# Varying a nanobody against the bacillithiol system protein YtxJ

The starting design is a nanobody modelled against YtxJ, a redox-active protein of the bacillithiol system from Flavobacteriales. It sits across the end of a helix, the loop that follows and a nearby strand. All structures and binding effects here come from computation, not experiment.

Target sequence: MENWRTLNTIEGIDAIIEASNHKPQIIFKHSTTCGISANAHHKLENDFSELEGKVDFYYLDLLANRPISNAVADKTGVLHQSPQIILLKNGEVAYTVTHLAINPTKIAEHL

Starting nanobody: QVQLVESGGGLVQPGRSLRLSCAASGYISSISLIAWYRQAPGKQRELVASILLDGSTGYADSVKGRFTISRDNGKNTVYLQMNSLKPEDTAVYYCNVGATKYWGQGTQVTVSS

Computed backbone of the complex, before any changes:
């Protein structure tokens, strides 16, 4: 996805939390070997226009980045799930949703 | 300027229960996520439980089924009910808001026979 950034460093998490003071930030935890994650990825790809221009969107590949995924949970207070959306605004978690409940329209309602 | 004060820790035998409280000086009904962390001697601090403004909760696998987090926005207080305590639950327990920005000073929980 053209508008999707990659989260692959611990330092990137702190930068995302800080950036959320200026623009909504989304972390999307995804597993390339999980059918539920593939469903969530498909929904987000197909309906990304609901979020486009309104957020910075970060993709986190769980299989390649387990320590970073653990650090996300530790630094945000959101316990790990897969797939998972974490929306950050003003340095805080504004919304989180997992599994089949992931829906771009519902995420956009929390912007 | 949120001040958090944890209480309810103590020394207990394995299998017993404790209820931790986190009293906030600020208005917690506007805070979307509040969490409990713990830190054992020589270990990194770990996330234990969290509760969202809508009431949904999450737990670390090591405490799932034994610990219950709850919030009372009218009393500006968050609770951690800890049942079936084990020696490995021994740690200082911290309340946290603001994506790890505001911390209490902690309350010691020691589980020992």
């Amino acid at each position: 996805m053209e508008n999707w950034r990659t989260l692959n460093t611990i330092e990137g998490i702190d930068a995302i939390i800080e950036a959320s003071n200026h623009k909504p930030q989304i972390i999307f935890k995804h597993s390339t070997t999980c059918g539920i994650s593939a469903n969530a990825h498909h929904k987000l790809e197909n309906d990304f226009s609901e979020l486009e221009g309104k957020v910075d969107f970060y993709y986190l590949d769980l299989l390649a980045n387990r320590p970073i995924s653990n650090a996300v949970a530790d630094k945000t207070g959101v316990l790990h799930q897969s797939p998972q959306i974490i929306l950050l605004k003003n340095g805080e978690v504004a919304y989180t949703v997992t599994h089949l409940a992931i829906n771009p329209t519902k995420i956009a309602e929390h912007l | 300027q949120v001040q958090l004060v944890e209480s309810g820790g103590g020394l207990v035998q394995p299998g017993r229960s404790l209820r931790l409280s986190c009293a906030a000086s600020g208005y917690i009904s506007s805070i979307s996520l509040i969490a409990w962390y713990r830190q054992a001697p020589g270990k990194q601090r770990e996330l234990v439980a969290s509760i969202l403004l809508d009431g949904s909760t999450g737990y670390a696998d090591s405490v799932k089924g034994r610990f219950t987090i709850s919030r009372d926005n009218g009393k500006n207080t968050v609770y951690l009910q800890m049942n079936s305590l084990k020696p490995e639950d021994t740690a200082v327990y911290y309340c946290n808001v603001g994506a790890t920005k505001y911390w209490g000073q902690g309350t010691q929980v020691t589980v020992s026979s």

Residues are numbered sequentially along each chain, not by an antibody scheme. In the binder's CDR1, Ser32 hydrogen-bonds to the target strand at the Val93 backbone and touches Ala94, while Leu33 lies against the target's Gly77, Val78 and Val93. In the framework, Tyr37 hydrogen-bonds to the target backbone at Asp74 and Gly77, and Leu47 covers the target's Ala73, Gly77 and Leu79. In CDR2, Ser50 bonds to the target's Gly77 backbone and Leu52 meets its Thr96. Thr100, in CDR3, rests on the target's Lys75.

Each variant changes the binder and is compared with the working design, the best one so far.

## Ser50His

Is any binding penalty predicted from Ser50His? None; it is a predicted bonus. Serine offers only a hydrogen bond to the target's Gly77 backbone. Histidine bonds to the Leu79 backbone instead and lays its ring against Val78 and Leu79, a mix of polar and nonpolar contact that seems to suit this loop.

Elsewhere, the binder's Ala35 meets the target's Gly77, Ser32 bonds to the target's Ala94 backbone, and Ala99 forms a backbone hydrogen bond with the target's Lys75, which Thr100 leaves. This becomes the working design.

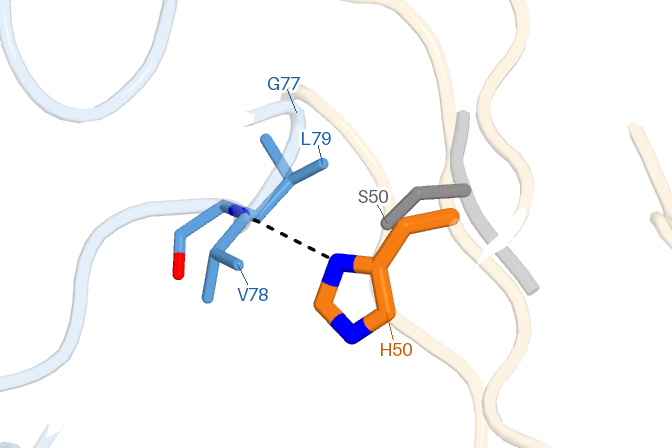
Ser50His beside the target's Gly77, Val78 and Leu79, with the old side chain gray, the new one orange and target residues blue. These views use one predicted model apiece and draw its polar contacts as dashes; the text follows the consensus of the predictions, so the two can differ.

## Thr100Arg

Could Thr100Arg give the binder a tighter modelled hold on the target? No, the predicted hold stays similar. Threonine only grazes the target's Gly91, whereas the longer arginine lies against Lys75. However, the newly gained contacts of the binder's Ser32, Ala35 and Ala99 disappear, perhaps cancelling the benefit. Thr100 stays.

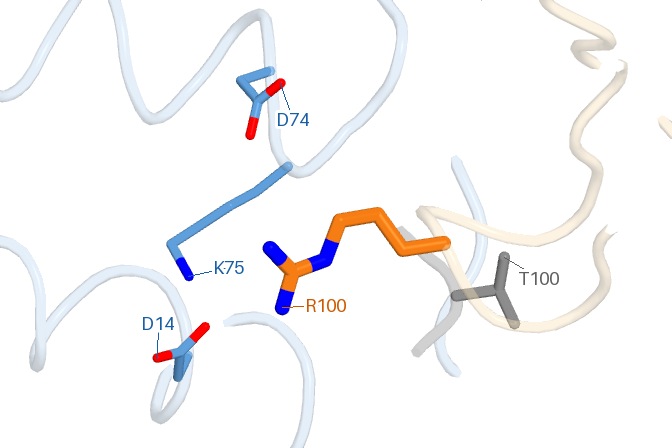
Thr100Arg with the target's Asp14, Asp74 and Lys75.

## Gly58Tyr

How is the computed thermodynamic favourability of binding affected by Gly58Tyr? It goes down sharply. This CDR2 glycine just brushes the target's Leu79, and with tyrosine the binder has no dependable placement. A large ring may not fit, or the binder may need glycine's flexible backbone here. Gly58 is retained.

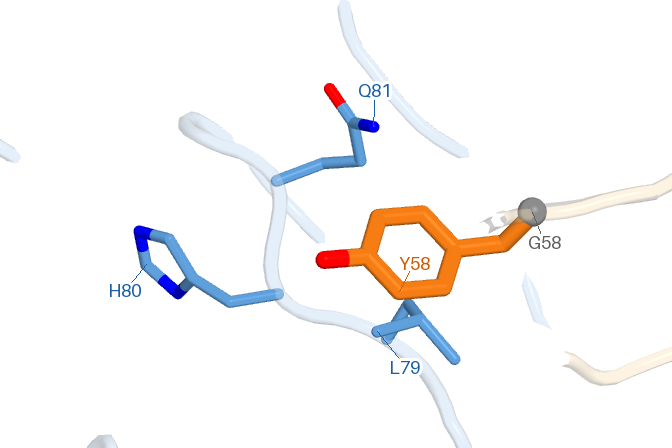
Gly58Tyr laid onto the earlier design's pose, near the target's Leu79, His80 and Gln81.

## His50Tyr/Gly98Asp

Does His50Tyr/Gly98Asp improve predicted binding, or is it a liability? It is a large predicted liability, and the binder's position becomes uncertain. Tyrosine may be too long to repeat histidine's bond to the target's Leu79 backbone. In CDR3, aspartate puts a negative charge where glycine skims several target residues, including the acidic Glu92. Either change could be responsible, and neither is kept.

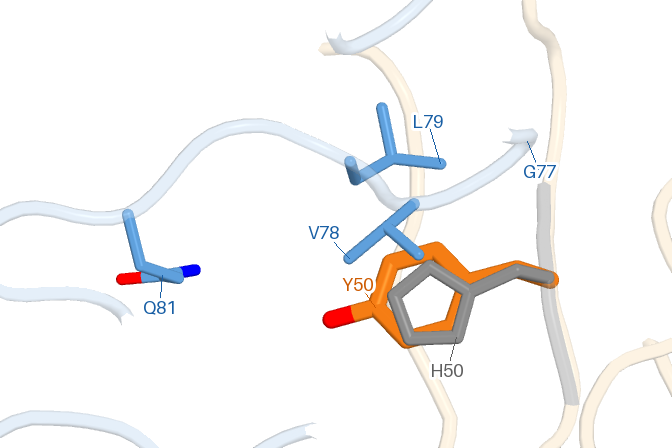
His50Tyr laid onto the earlier design's pose, with the target's Gly77, Val78, Leu79 and Gln81.

## Leu33Glu

Does the model show any binding penalty from Leu33Glu? Yes, a heavy one. Leucine sits against the target's Gly77, Val78 and Val93, and with glutamate no reliable complex emerges. Burying a carboxylate on this nonpolar patch would probably strip away its water without supplying a charged partner. Leu33 stays.

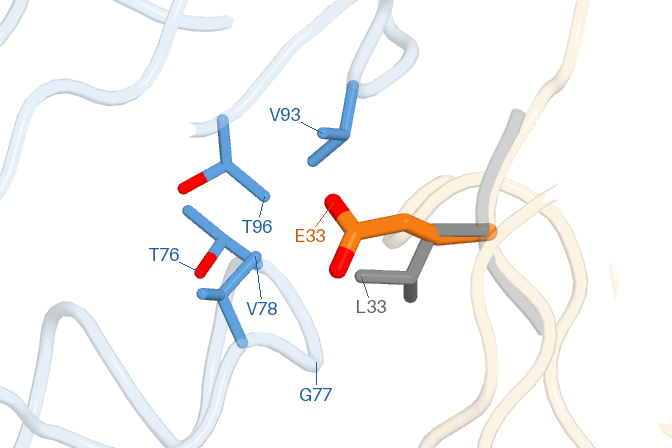
Leu33Glu laid onto the earlier design's pose, with the target's Thr76, Gly77, Val78, Val93 and Thr96.

## Leu52Asp/Thr100Met

Could Leu52Asp/Thr100Met tighten the predicted hold on the target? No, the modelled hold is much looser. Leucine rests against the target's Thr96, which the shorter, charged aspartate hardly reaches. Methionine gains contact with the target's Lys75, but the binder's Ala99 loses its backbone bond to that residue. Lost nonpolar contact at position 52 is a plausible cause, though the changes are not separated. Both are dropped.

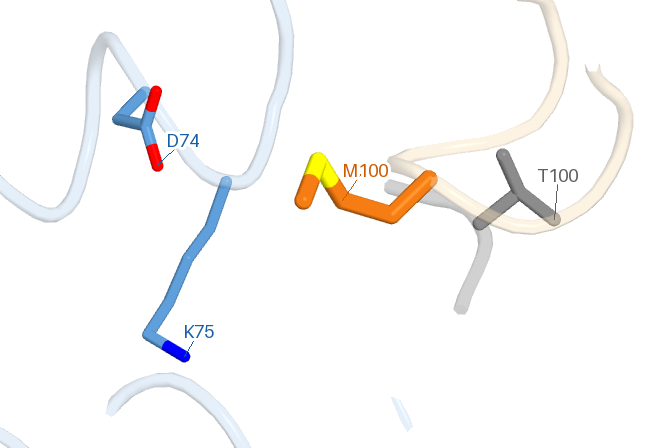
Thr100Met beside the target's Asp74 and Lys75.

## His50Val

What does His50Val do to the computed favourability of binding? It falls steeply, and the model cannot settle on a placement. Valine's short, branched side chain cannot hydrogen-bond to the target's Leu79 backbone and probably cannot cover Val78 and Leu79 as the ring does. Being nonpolar seems insufficient here, and His50 stays.

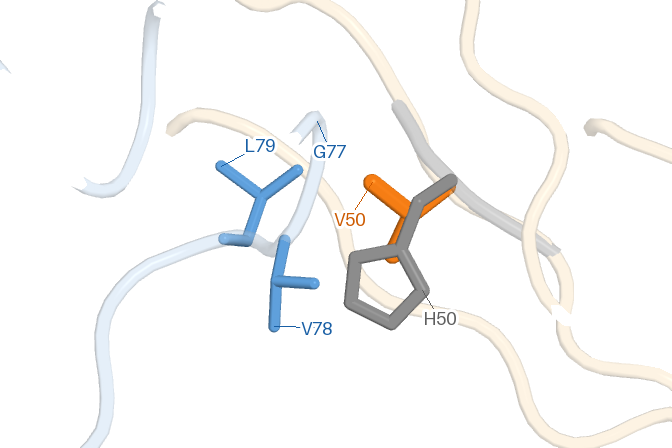
His50Val laid onto the earlier design's pose, with the target's Gly77, Val78 and Leu79.

## Ser56Thr

Does Ser56Thr improve modelled binding, or is it a liability? Neither; it is predicted to be neutral. At this CDR2 position, neither serine nor threonine keeps a lasting contact with the target, so the extra methyl group probably has little to act on. The working design is unchanged.

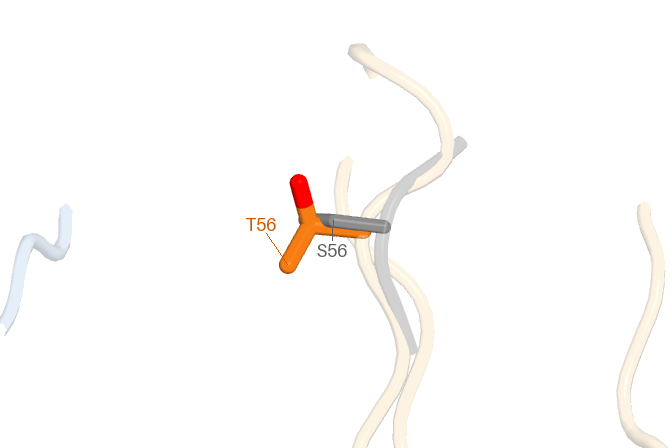
Ser56Thr, with no target residue close enough to be drawn.

## Leu33Phe

Is a binding penalty expected from Leu33Phe? Yes, a large one. Phenylalanine is nonpolar like leucine, yet the fit against the target's Gly77, Val78 and Val93 gives way to an uncertain placement. Together with the glutamate result, this suggests that the patch selects for shape as well as hydrophobicity. Leucine is kept.

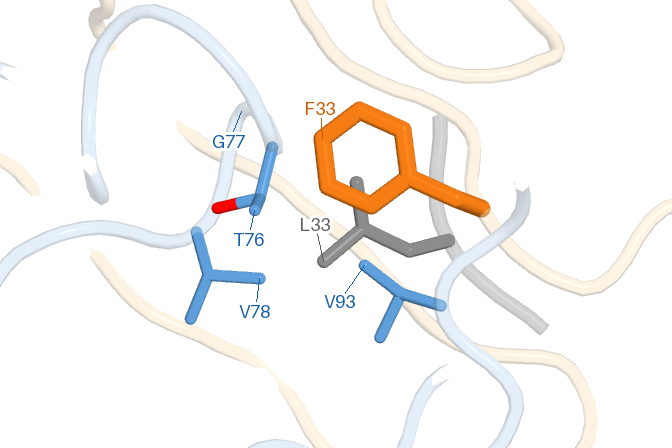
Leu33Phe with the target's Thr76, Gly77, Val78 and Val93.

## Ala35Gly

Could Ala35Gly give a tighter computed hold? No, the predicted hold is far looser. Alanine's methyl group, in CDR1, touches the target's Gly77, and glycine loses that contact. The binder's Leu47 also leaves the target's Ala73, and Ala99 leaves the target's Glu92. Removing the methyl may open a cavity or make the binder's backbone more mobile. Ala35 stays.

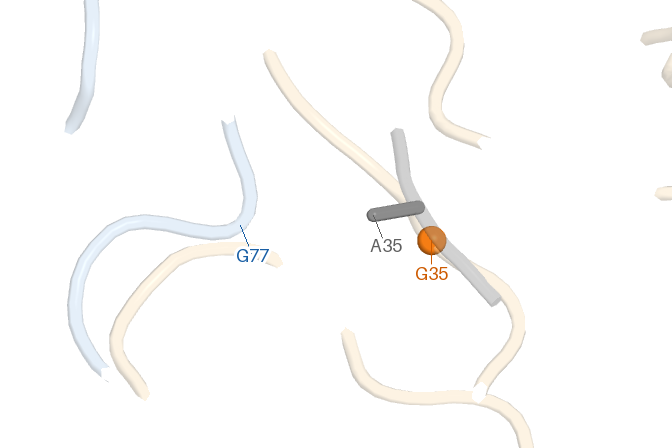
Ala35Gly beside the target's Gly77.

## His50Ser/Ser56Thr

How does His50Ser/Ser56Thr affect the predicted favourability of binding? It goes down. Serine returns to the target's Gly77 backbone, giving up histidine's contacts with Val78 and Leu79. The binder's Thr100 regains the target's Lys75, but Ala35 and Ala99 lose contacts. Thr56 again stays clear of the target and is neutral alone, so position 50 is the likely cause. Neither change is kept.

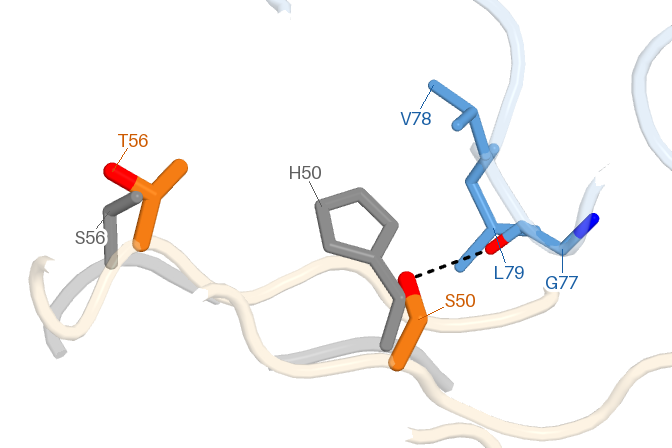
His50Ser/Ser56Thr, shown with the target's Gly77, Val78 and Leu79.

## Gly98Arg

Is Gly98Arg a predicted improvement or a liability? It improves predicted binding. Glycine skims the target's Lys75, Thr76, Gly77, Gly91 and Glu92, while arginine lightly touches only Gly91 and Glu92. The backbone of the binder's Ser32 gains a hydrogen bond to Glu92, and Ala99 loses its contacts with the target's Lys75 and Glu92.

A positive charge near the acidic Glu92 may help, but no salt bridge appears, so the contacts explain the gain only partly. Arg98 joins His50 in the working design.

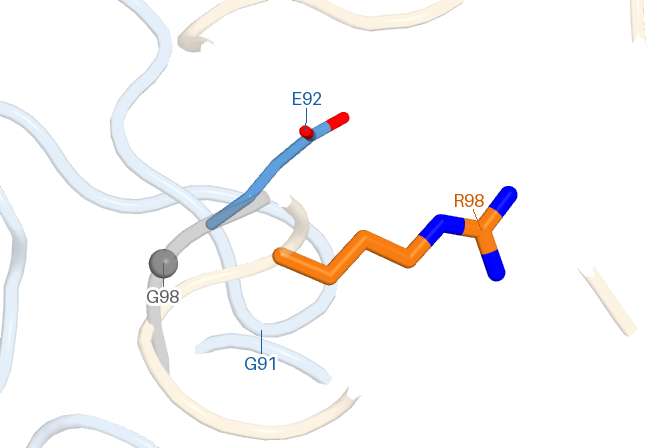
Gly98Arg near the target's Gly91 and Glu92, with the old binder laid onto the new pose.

## Ile31Gln/Thr100Ser

Does Ile31Gln/Thr100Ser carry any predicted binding penalty? Yes, it does. Glutamine in CDR1 only grazes the target's Glu92, as isoleucine does. Thr100 now rests on the target's Lys75, and the smaller serine loses that contact, although the binder's Ala99 picks it up.

The binder's Ser32 gains a bond to the target's Glu92 but loses one to the Ala94 backbone, and Tyr37 loses its bond to the target's Gly77. The cost cannot be assigned to either change, and both are dropped.

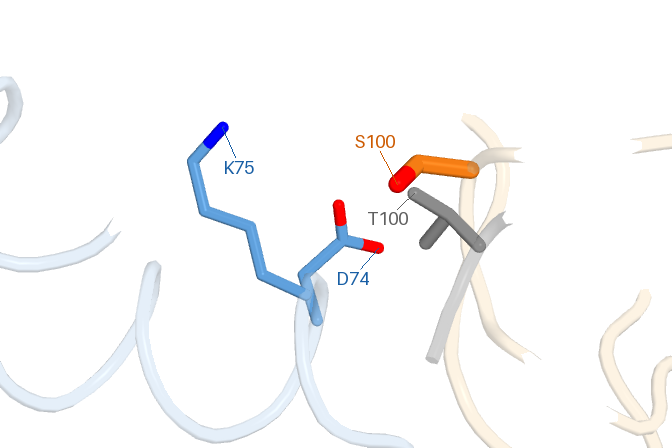
Thr100Ser beside the target's Asp74 and Lys75.

## Ser56Asn/Thr100Arg

Could Ser56Asn/Thr100Arg give the binder a tighter modelled hold? Yes, a tighter hold is predicted. Asparagine just reaches the target's Thr96, where serine has no lasting contact. Arginine keeps threonine's contact with the target's Lys75 and also lies against Asp74, forming a salt bridge with it. The binder's Ala99 meets the target's Ile17. In exchange, the binder's Arg45 loses its own salt bridge to Asp74, and Tyr37 loses nonpolar contact with Asp74 and its bond to the target's Gly77.

Thr100Arg alone is neutral in the earlier Gly98 design, so the gain may depend on Arg98, Asn56 or both. The two changes enter the working design together.

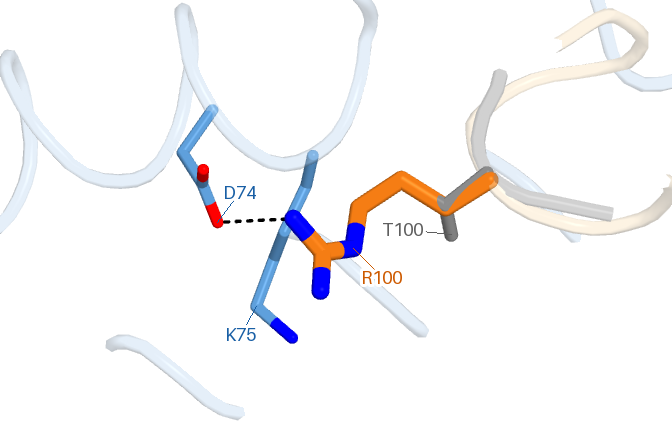
Thr100Arg with the target's Asp74 and Lys75.

## Ser32Pro

How is the computed favourability of binding affected by Ser32Pro? It drops. Serine bonds to the target's Glu92 through its own backbone and also bonds to the Val93 backbone. Proline merely leans on Glu92. It has neither a backbone NH nor a hydroxyl, which likely explains the lost bonds. Ser32 stays.

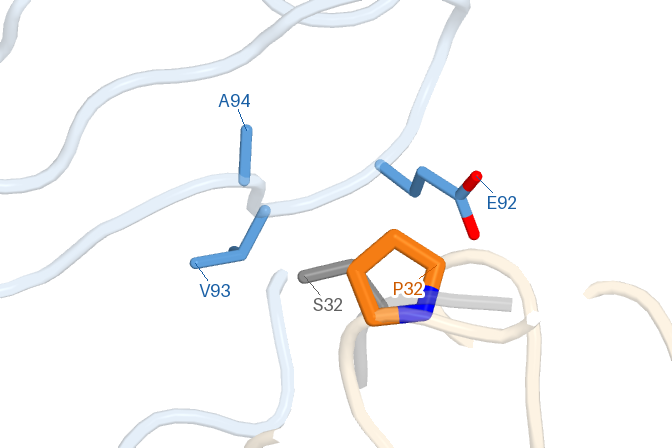
Ser32Pro with the target's Glu92, Val93 and Ala94.

## Leu52Tyr/Gly58Leu

Does Leu52Tyr/Gly58Leu help predicted binding, or is it a liability? It is a severe predicted liability, leaving no trustworthy placement. Leu52 now lies against the target's Val93 and Thr96, and Gly58 sits close to its Leu79. Both changes add bulk, so crowding is plausible. Gly58Tyr points to a sensitive position 58, but Tyr52 may contribute too. Neither is kept.

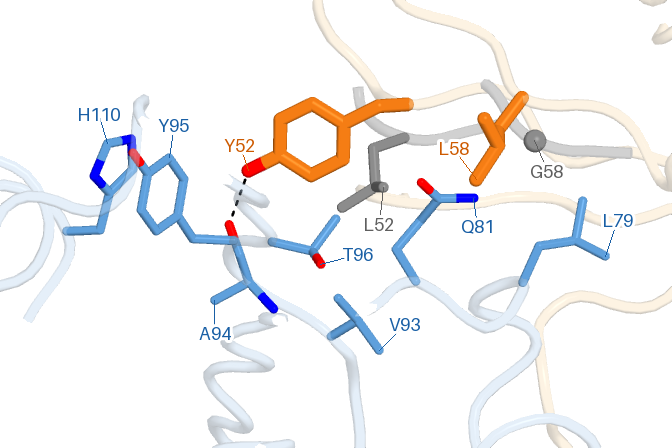
Leu52Tyr/Gly58Leu laid onto the earlier design's pose, with the target's Leu79, Gln81, Val93, Ala94, Tyr95, Thr96 and His110.

## Ser32Leu/Ala99Glu

Is any binding penalty computed for Ser32Leu/Ala99Glu? Yes, a large one. Leucine touches the target's Ala94 but gives up serine's hydrogen bonds to Glu92 and Val93. Glutamate loses alanine's contact with the target's nonpolar Ile17 and finds no steady replacement. Each puts different chemistry into an existing contact, so either may be costly. Both are dropped.

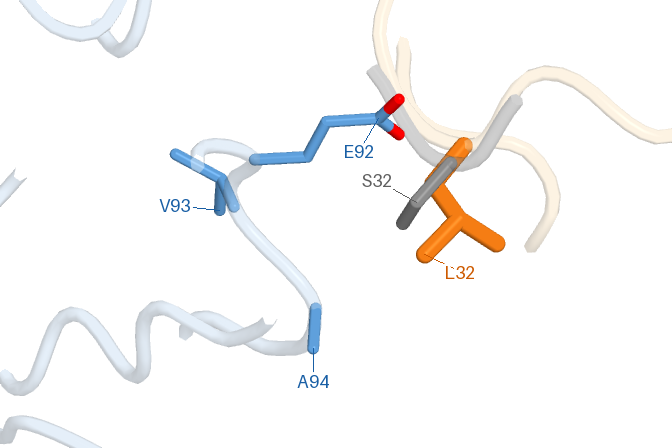
Ser32Leu with the target's Glu92, Val93 and Ala94.

## His50Ser

Could His50Ser tighten the modelled hold on the target? No, the predicted hold is looser. Serine again bonds to the target's Gly77 backbone in place of histidine's contacts with Val78 and Leu79, and the binder's Leu47 loses Val78 as well. Histidine's advantage thus persists alongside the CDR3 arginines, and it stays.

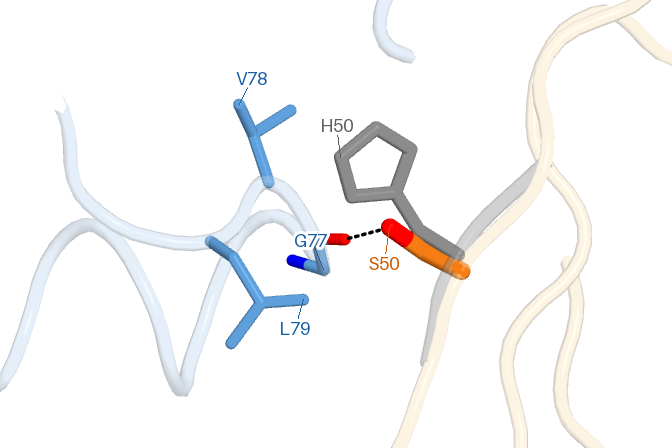
His50Ser with the target's Gly77, Val78 and Leu79.

## What this target wants from a binder

The best design overall carries Ser50His/Ser56Asn/Gly98Arg/Thr100Arg. It is predicted to bind far better than the start, and its interface is modelled with confidence.

Final nanobody: QVQLVESGGGLVQPGRSLRLSCAASGYISSISLIAWYRQAPGKQRELVAHILLDGNTGYADSVKGRFTISRDNGKNTVYLQMNSLKPEDTAVYYCNVRARKYWGQGTQVTVSS

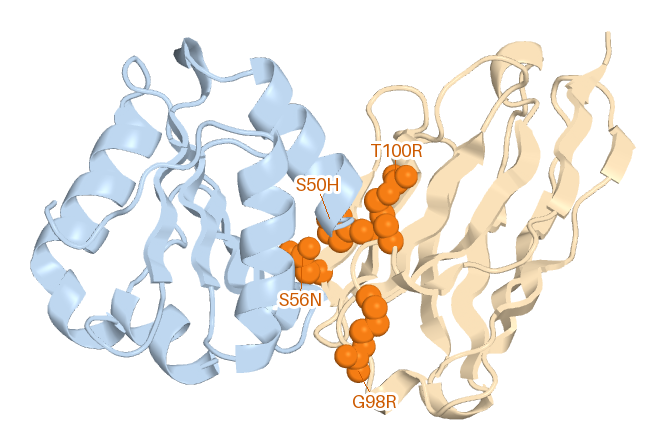
The whole final complex, with the target pale blue, the binder pale orange and side chains that differ from the start as orange spheres.

At the target's Gly77–Leu79 loop, the predictions favor a close, largely nonpolar fit from the binder's Leu33, Ala35 and Leu47. They prefer histidine at binder position 50, where it combines ring contact with a hydrogen bond to the target's Leu79 backbone, and glycine at 58.

Along the target's Glu92–Thr96 strand, they favor a small hydrogen-bonding serine at binder position 32 and appear to prefer leucine at 52. Arginine is favored at 98, where it ends up against the target's Glu92 and bonded to the Asn90 backbone.

At the target's helices, the binder's Tyr37 bonds to the Asp74 backbone, Arg100 forms a salt bridge with Asp74, and Ala99 touches Ile17. The benefit of Arg100 is seen only in company with Asn56 and Arg98.

The predictions argue against charge or an aromatic ring at binder position 33, glycine at 35, serine or valine at 50, bulk at 58 and proline at 32. Every variant that adds an acidic residue also fares far worse, although only Leu33Glu tests one alone.